The antibody Fv in this study covered a patch of a HEPN domain-containing protein from unclassified Elusimicrobiota, where a lysine-bearing loop lies beside the partly hydrophobic end of the C-terminal helix. Structures and binding effects alike are model predictions, and experiments might tell a different story.

Target sequence: MDEITGLVKKAEEEIKAAEMLIKEELCRIAVSRAYYAMFYVAEALLLTRELSFSSHKGVISNFGREFVKSGIFDKKFQKALRDIFELRQNCDYDPLPEIDESKTKQALQNAKDFINAAKIYLAVKG

Starting Fv: VH: QVQLVQSGAEVKKPGSSVKVSCKASGGSLSDRTLSWVRQAPGQGLEWMGGISTDSGRTNYAQKFQGRVTITADESTSTAYMELSSLRSEDTAVYYCARDLRIGGVTLGSFDVWGQGTLVTVSS VL: AIRMTQSPSSVSASVGDRVTITCRASQGVRRSVAWYQQKPGRAPKLLISTASIRQSGVPSRFSGGGSGRGFTLTISSLQLEDFATYYCQQDDDDLTTFGQGTKVEIK

In silico complex, binder last:
């Protein structure tokens, strides 16, 4: 099993974890799981171009350059990735983060949509 | 229901240029990719190049590199293809076509086509 | 660039016949193949994407298959409206190429 497939599977596991955490009213933690799901997918996509980066911002920025600026992925995915990156930062470091279930469910749905888009891309071109 | 409407037929002399327009109707070209494909009389389909309408990033077939310029204006939902240094073998119907998008991912097949623009190059 | 070679170049057939058109890529293109129908004076119409996925409004008698280098379009029971030219297309390497076409003619 190659690294690309492994990253997609990790992302799917993170989504399952996030769903359970939302059900348990642990939205702060669920956001972090959804972020890593999207992050792993971005890394997997960059690996199809033989690219990897050592920082979270490097991965996020270069996903945009390689897959969104080119028109391959809808620009909504770059926005979702950037938005959840910032939301995760707030949830990880702010002792009293203001996040509700509605925001968390939307972030999770955005992550699911991104995984589905990546799977479509990888089935055809990966 | 998006339709692609192209400019009318043109007759050109060798050595000149032609610019064909393609306007989206019933929708927008925003955040899409669009390609140009030509077909000489009695011949097959030949991809010329494409553009991402948001970024303006282009990709051209090697055969046309240096002679073709593809641009897009998102504010008018219109794309353009300009072919320079025309020769008689450039006589063809020129199509614009929108890339298929599934689940937010652009696949490089073409699901919506313009009606075509005949360009005739003759002395 | 990846070459797409169609066969046959033409076929003469009757209503009700099964017609199979093949397309072979010069290198592997995974499942990145589409099929188009074109009638004289008309723009091409997308029939099949991703080797086998039939587009909305396309009759079920059209089917696609294959992966890697070899692909087929099959019309299980030819109808009058199916007499046309058919093209395959690859989009695997950012440089799209078409096959040369297969003309399906009435016998």
């Amino acid at each position: 099993m190659d690294e690309i497939t492994g990253l997609v599977k990790k992302a799917e596991e993170e989504i399952k974890a996030a769903e359970m955490l939302i059900k348990e009213e642990l939205c702060r933690i669920a956001v972090s799981r959804a972020y890593y799901a999207m992050f792993y997918v971005a890394e997997a996509l960059l690996l199809t171009r033989e690219l990897s980066f050592s920082s979270h911002k490097g991965v996020i920025s270069n996903f945009g350059r390689e897959f969104v600026k080119s028109g391959i992925f809808d620009k909504k995915f770059q926005k979702a990735l950037r938005d959840i990156f910032e939301l995760r930062q707030n949830c990880d470091y702010d002792p009293l983060p203001e996040i509700d279930e509605s925001k968390t469910k939307q972030a999770l749905q955005n992550a699911k949509d991104f995984i589905n888009a990546a799977k479509i891309y990888l089935a055809v071109k990966g | 229901q998006v339709q692609l409407v192209q400019s009318g037929a043109e007759v050109k002399k060798p050595g000149s240029s032609v610019k064909v327009s393609c306007k989206a109707s019933g929708g927008s070209l925003s955040d899409r990719t669009l390609s140009w494909v030509r077909q000489a009389p009695g011949q097959g389909l030949e991809w010329m190049g494409g553009i991402s309408t948001d970024s303006g990033r282009t990709n051209y077939a090697q055969k046309f590199q240096g002679r073709v310029t593809i641009t897009a204006d998102e504010s008018t939902s219109t794309a353009y293809m300009e072919l320079s240094s025309l020769r008689s073998e450039d006589t063809a119907v020129y199509y614009c076509a929108r890339d298929l998008r599934i689940g937010g991912v652009t696949l490089g097949s073409f699901d919506v086509w313009g009606q075509g623009t005949l360009v005739t190059v003759s002395s | 660039a990846i070459r797409m070679t169609q066969s046959p170049s033409s076929v003469s057939a009757s209503v009700g016949d099964r017609v199979t058109i093949t397309c072979r890529a010069s290198q592997g293109v995974r499942r990145s193949v589409a099929w188009y129908q074109q009638k004289p004076g008309r723009a091409p119409k997308l029939l099949i994407s991703t080797a086998s996925i039939r587009q909305s409004g396309v009759p079920s008698r059209f089917s696609g298959g294959g992966s890697g280098r070899g692909f087929t379009l099959t019309i299980s029971s030819l109808q009058l409206e199916d007499f046309a030219t058919y093209y395959c297309q690859q989009d695997d390497d950012d440089l799209t190429t078409f096959g040369q076409g297969t003309k399906v003619e009435i016998k």

Numbering is sequential along each chain. Antibody residues are marked heavy or light, and all others belong to the target. At the outset, heavy CDR-H2 met Lys69 and Ser70, heavy CDR-H3 reached from Gly71–Asp74 across to Ala117 and Tyr121, and the light chain lay against Val124–Gly126. Each step was compared with the parent sequence, the best design up to that point.

The first step made two CDR-H2 mutations, heavy Ser52→Ala and heavy Arg57→Asp, and predicted affinity was higher. The arginine had rested on Ser70, whereas the aspartate formed a salt bridge with Lys69. The alanine gave up a hydrogen bond to the Lys69 backbone and settled against Ser70. Placing an acid near the lysine probably helped, though neither mutation was tested alone. Both entered the parent sequence.

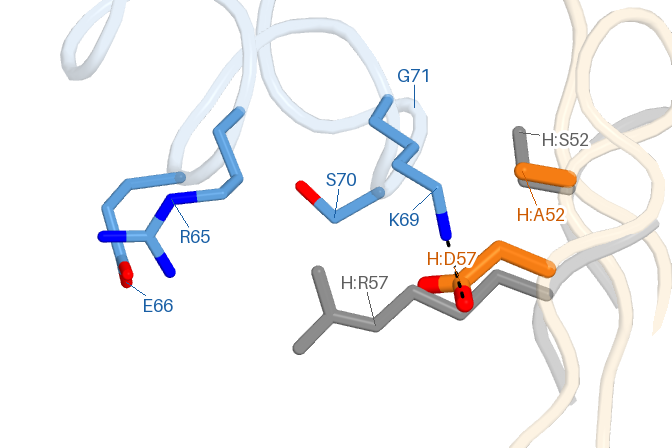
Heavy Arg57→Asp and Ser52→Ala near Lys69 and Ser70, with old side chains gray, new ones orange and target residues blue. Here and below, any dashes link polar atoms that lie close in one sampled model; some don't hold up in repeat predictions, and the text doesn't count them.

Heavy Asp57→Glu with heavy Ile102→Thr was predicted to be severely damaging. The model could not place this variant reliably, so its contacts offer no explanation. The mutations lengthened the acid paired with Lys69 and made a CDR-H3 residue near Ile120 more polar. Neither was kept.

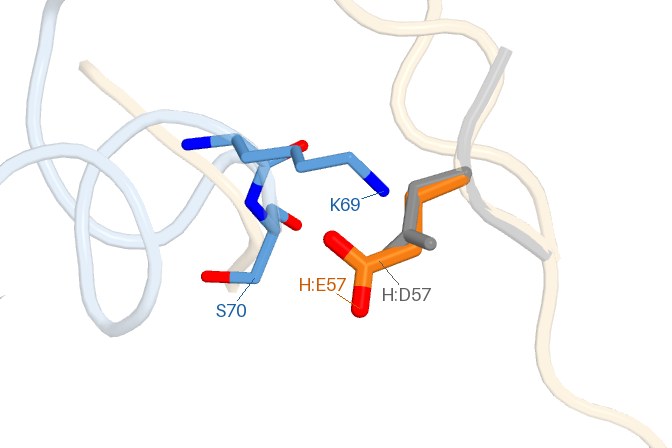
Heavy Asp57→Glu beside Lys69 and Ser70, overlaid on the parent pose.

With heavy Asp31→Gln in CDR-H1 and light Asp94→Glu in CDR-L3, computed binding went down, and the parent sequence stood. The glutamine removed a negative charge near Asp74 and still bonded to the Lys75 backbone, but no longer leaned on Asp74. The glutamate lost its predecessor's salt bridge to Arg49, which may have outweighed any relief from repulsion.

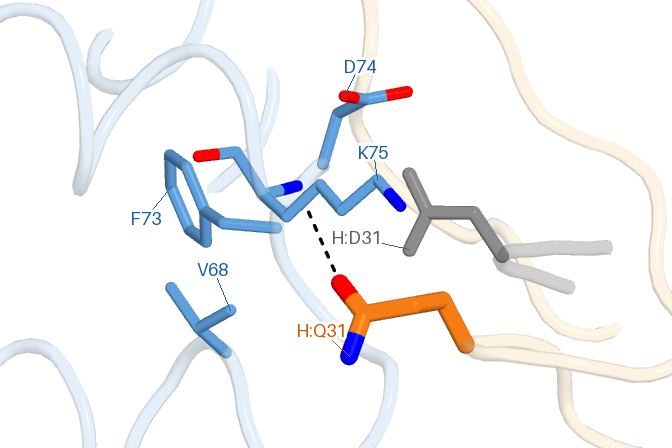
Heavy Asp31→Gln near Asp74 and Lys75.

The next step combined heavy Asp31→Gly, heavy Thr106→Asn and light Arg30→Lys, giving what was expected to be a stronger binder. Glycine removed the like charge beside Asp74, along with the hydrogen bond to Lys75. In CDR-H3, asparagine preserved the bonds to the Gly71 and Ile72 backbones, while the CDR-L1 lysine stayed against Lys125 without arginine's hydrogen bond. Elsewhere, heavy Ile102 closed onto Ile120 and heavy Asp54 lost its salt bridge to Lys75. Less repulsion and closer hydrophobic contact could explain the net gain. All three mutations were carried forward.

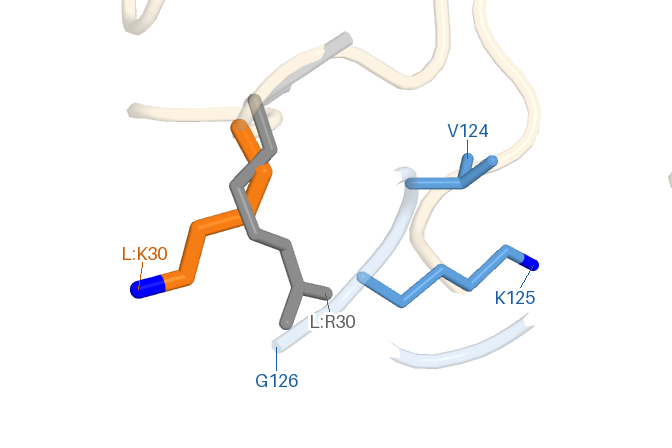
Light Arg30→Lys beside Val124, Lys125 and Gly126.

Predicted affinity was far lower after heavy Ile102→Trp and light Arg31→Asp, which were discarded. The isoleucine had touched Ile120, and the arginine had shared a backbone hydrogen bond with Val124. No dependable pose emerged, leaving it unclear whether the added bulk or the reversed charge was responsible.

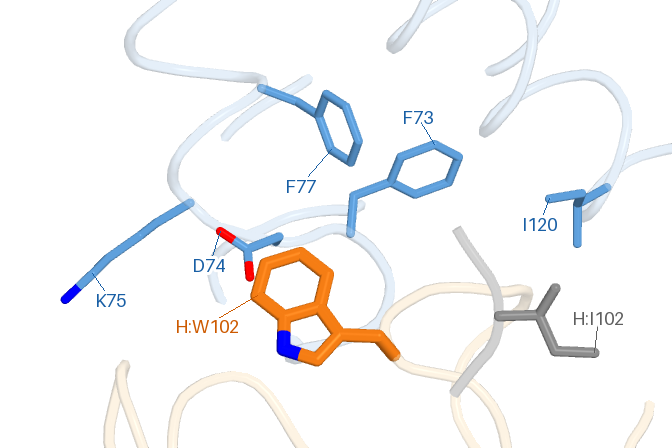
Heavy Ile102→Trp near Phe77 and Ile120, overlaid on the parent pose.

Heavy Ser55→Thr, heavy Gly103→Ile and light Ser32→Lys together sent computed binding sharply down and were not retained. The serines had bonded to the backbones of Lys69 and Val124, respectively, and the glycine had skimmed Phe77, Ala117 and Ile120. Larger side chains may have crowded these sites, but the structure was too uncertain to tell.

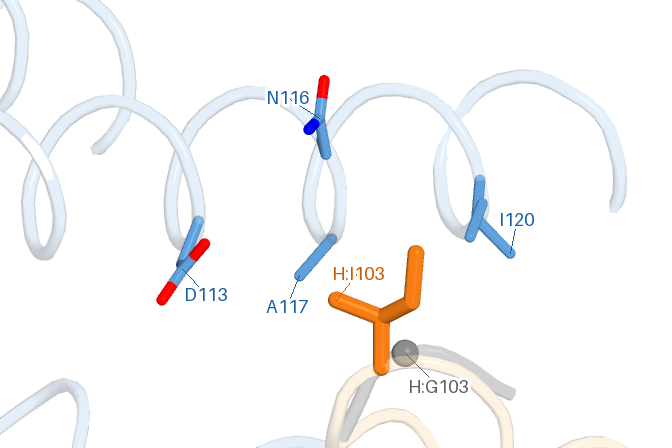
Heavy Gly103→Ile near Ala117 and Ile120.

Heavy Ser55→Thr and heavy Asp57→Glu were then paired with light Asp91→Val in CDR-L3. The combination was predicted to be damaging and was set aside. Threonine reproduced serine's contacts with Lys69, and valine kept the backbone bond to Lys125. Glutamate, however, touched Lys69 without forming the salt bridge, suggesting that the length of the acid mattered as well as its charge. The bond from light Arg31 to Val124 also disappeared.

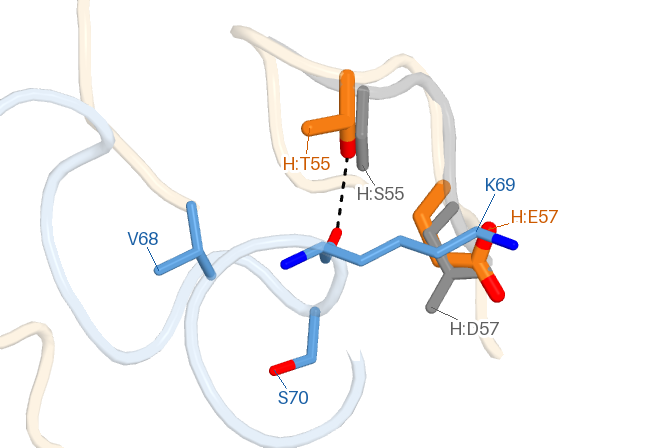
Heavy Asp57→Glu and Ser55→Thr near Val68, Lys69 and Ser70.

Light Ser32→Ala with light Asp91→Phe was predicted to be advantageous. Alanine traded a hydrogen bond to Val124 for contact with Lys125. Phenylalanine kept the backbone bond to Lys125 and laid its ring against both residues, while heavy Leu107 gained contact with Ile120 and a backbone bond to Lys125. A lysine's long hydrocarbon stem can support nonpolar neighbours, which may be why this pair suited the helix end. The variant became the parent sequence.

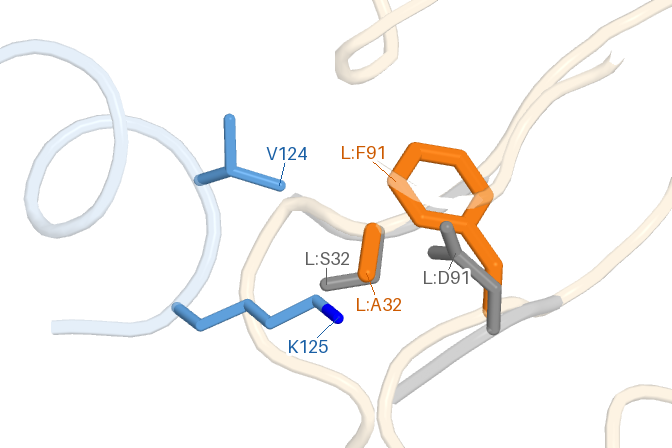
Light Asp91→Phe and Ser32→Ala beside Val124 and Lys125.

Introducing heavy Gly104→Arg and light Asp92→Tyr produced what was expected to be a weaker binder, so the parent sequence was unchanged. Arginine kept glycine's backbone bond to Asp74 and added a salt bridge to it, plus contact with Phe77, but brought positive charge close to Lys76. Tyrosine pressed on Lys125, which the aspartate had only grazed. Repulsion or the loss of glycine's flexibility may have outweighed the extra contacts.

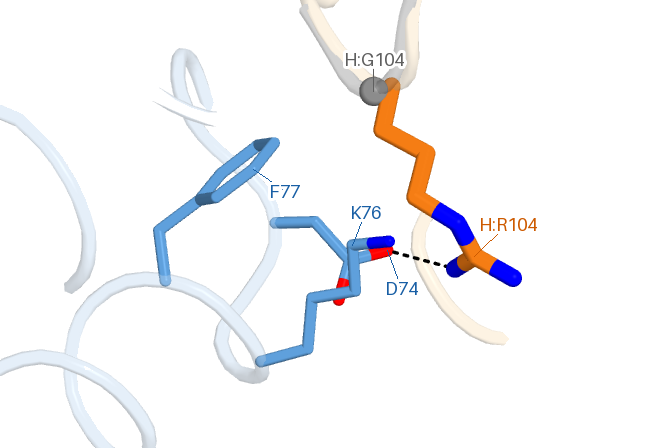
Heavy Gly104→Arg among Asp74, Lys76 and Phe77.

For heavy Gly104→Pro with light Phe91→Tyr, predicted affinity was much lower, and both were dropped. Proline reached Phe77 and Ala117, but the Fv shifted. Tyrosine lacked phenylalanine's side-chain contacts with Val124 and Lys125, and heavy Leu107 lost its hold on Ile120 and Lys125. Either a stiffened loop or the added hydroxyl could have disturbed the fit.

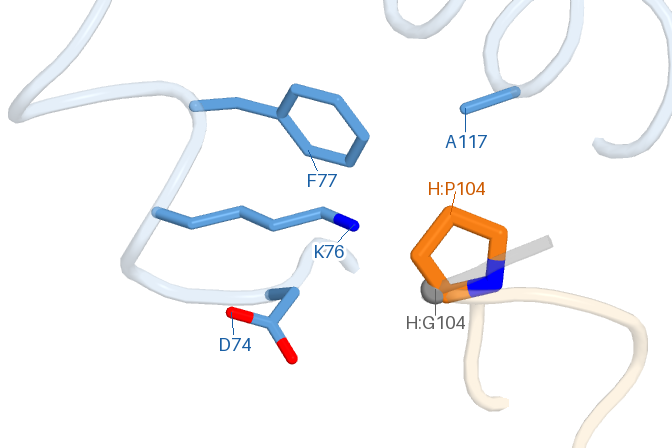
Heavy Gly104→Pro near Asp74, Phe77 and Ala117.

Computed binding fell steeply with heavy Ser55→Tyr and heavy Gly103→Ser, and neither was adopted. Tyrosine lay against Val68 and Lys69 but lost the hydrogen bond to the Lys69 backbone, and the heavy Asp57 salt bridge vanished too. The new serine, like the glycine, only brushed the target. The large ring probably disrupted the polar contacts around Lys69.

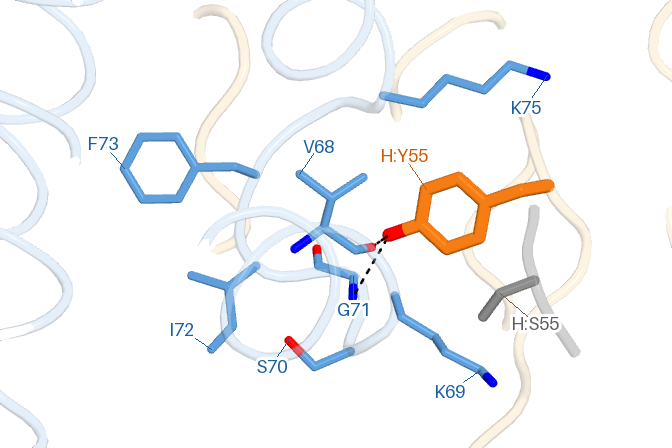
Heavy Ser55→Tyr near Val68 and Lys69.

Heavy Gly104→Val with light Ala32→Ile was expected to give a far weaker binder and was rejected. Both placed branched side chains where small residues had met Asp74 and Lys125, respectively. Crowding is plausible, although there was no trustworthy pose to confirm it.

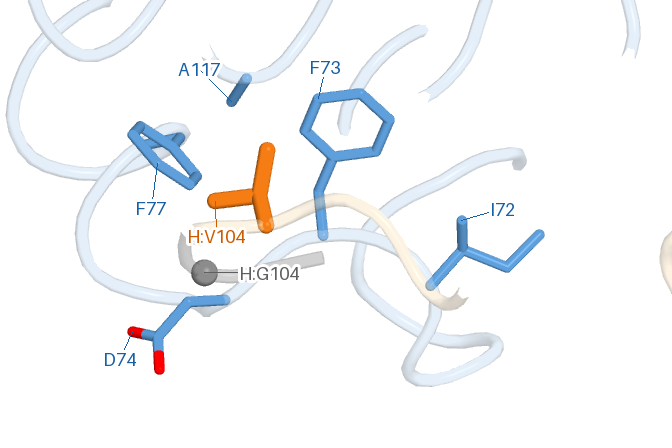
Heavy Gly104→Val near Asp74, Phe77 and Ala117, overlaid on the parent pose.

The pairing of heavy Gly31→Ala and heavy Leu107→Arg was predicted to be highly damaging, leaving the parent sequence in place. The glycine had scarcely reached Asp74, whereas the leucine had sat against Ile120. A positive charge between that hydrophobic residue and Lys125 is the likelier cause, but the variant's position remained unresolved.

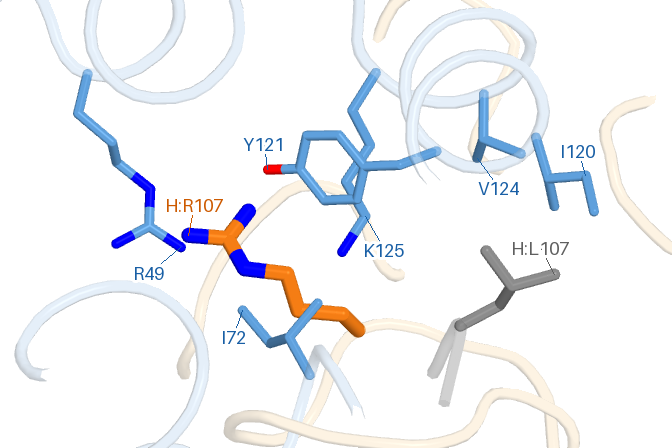
Heavy Leu107→Arg near Ile120, Val124 and Lys125, overlaid on the parent pose.

With heavy Ser55→Asp, heavy Arg101→Glu and light Phe91→Leu, predicted affinity was far lower. Aspartate lost the hydrogen bond to Lys69, glutamate forfeited the salt bridge to Asp74, and leucine did not reproduce the ring's contacts with Val124 and Lys125. Three parts of the interface suffered at once, so no single mutation can be blamed, and none was kept.

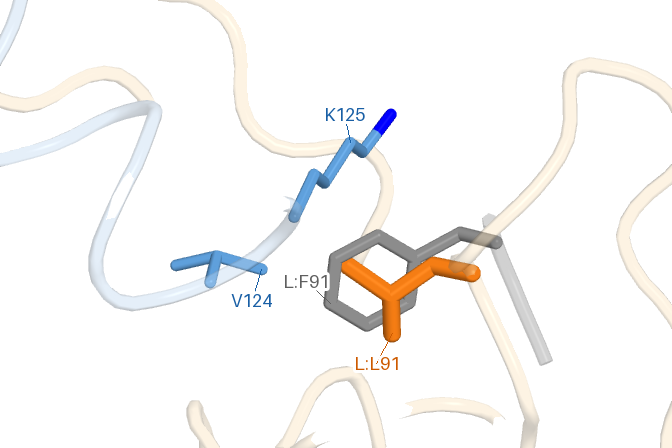
Light Phe91→Leu beside Val124 and Lys125.

The best design carried heavy Asp31→Gly, Ser52→Ala, Arg57→Asp and Thr106→Asn, with light Arg30→Lys, Ser32→Ala and Asp91→Phe. Its interface was modelled with confidence, and its predicted affinity was far higher than that of the starting Fv.

Final Fv: VH: QVQLVQSGAEVKKPGSSVKVSCKASGGSLSGRTLSWVRQAPGQGLEWMGGIATDSGDTNYAQKFQGRVTITADESTSTAYMELSSLRSEDTAVYYCARDLRIGGVNLGSFDVWGQGTLVTVSS VL: AIRMTQSPSSVSASVGDRVTITCRASQGVKRAVAWYQQKPGRAPKLLISTASIRQSGVPSRFSGGGSGRGFTLTISSLQLEDFATYYCQQFDDDLTTFGQGTKVEIK

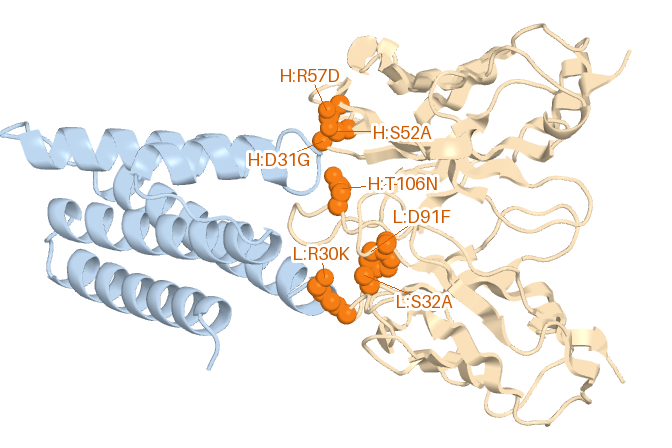
The final complex, with the target pale blue, the Fv pale orange and side chains that differ from the start as orange spheres.

For this target, the predictions favor a short acid at heavy 57 facing Lys69, a small hydroxyl at heavy 55 for that lysine's backbone, and arginine at heavy 101 facing Asp74. They favor glycines at heavy 103 and 104, with heavy 104 and 106 bonding to the target loop's backbone. Aliphatic side chains at heavy 102, 105 and 107 cover the surface formed by Ile72, Phe73, Ala117, Ile120 and Tyr121, while phenylalanine at light 91 and alanine at light 32 suit the helix end at Val124 and Lys125. Because mutations came in groups, each preference is an inference. The predictions argue against acids near Asp74, bulk at the small positions and charge against Ile120.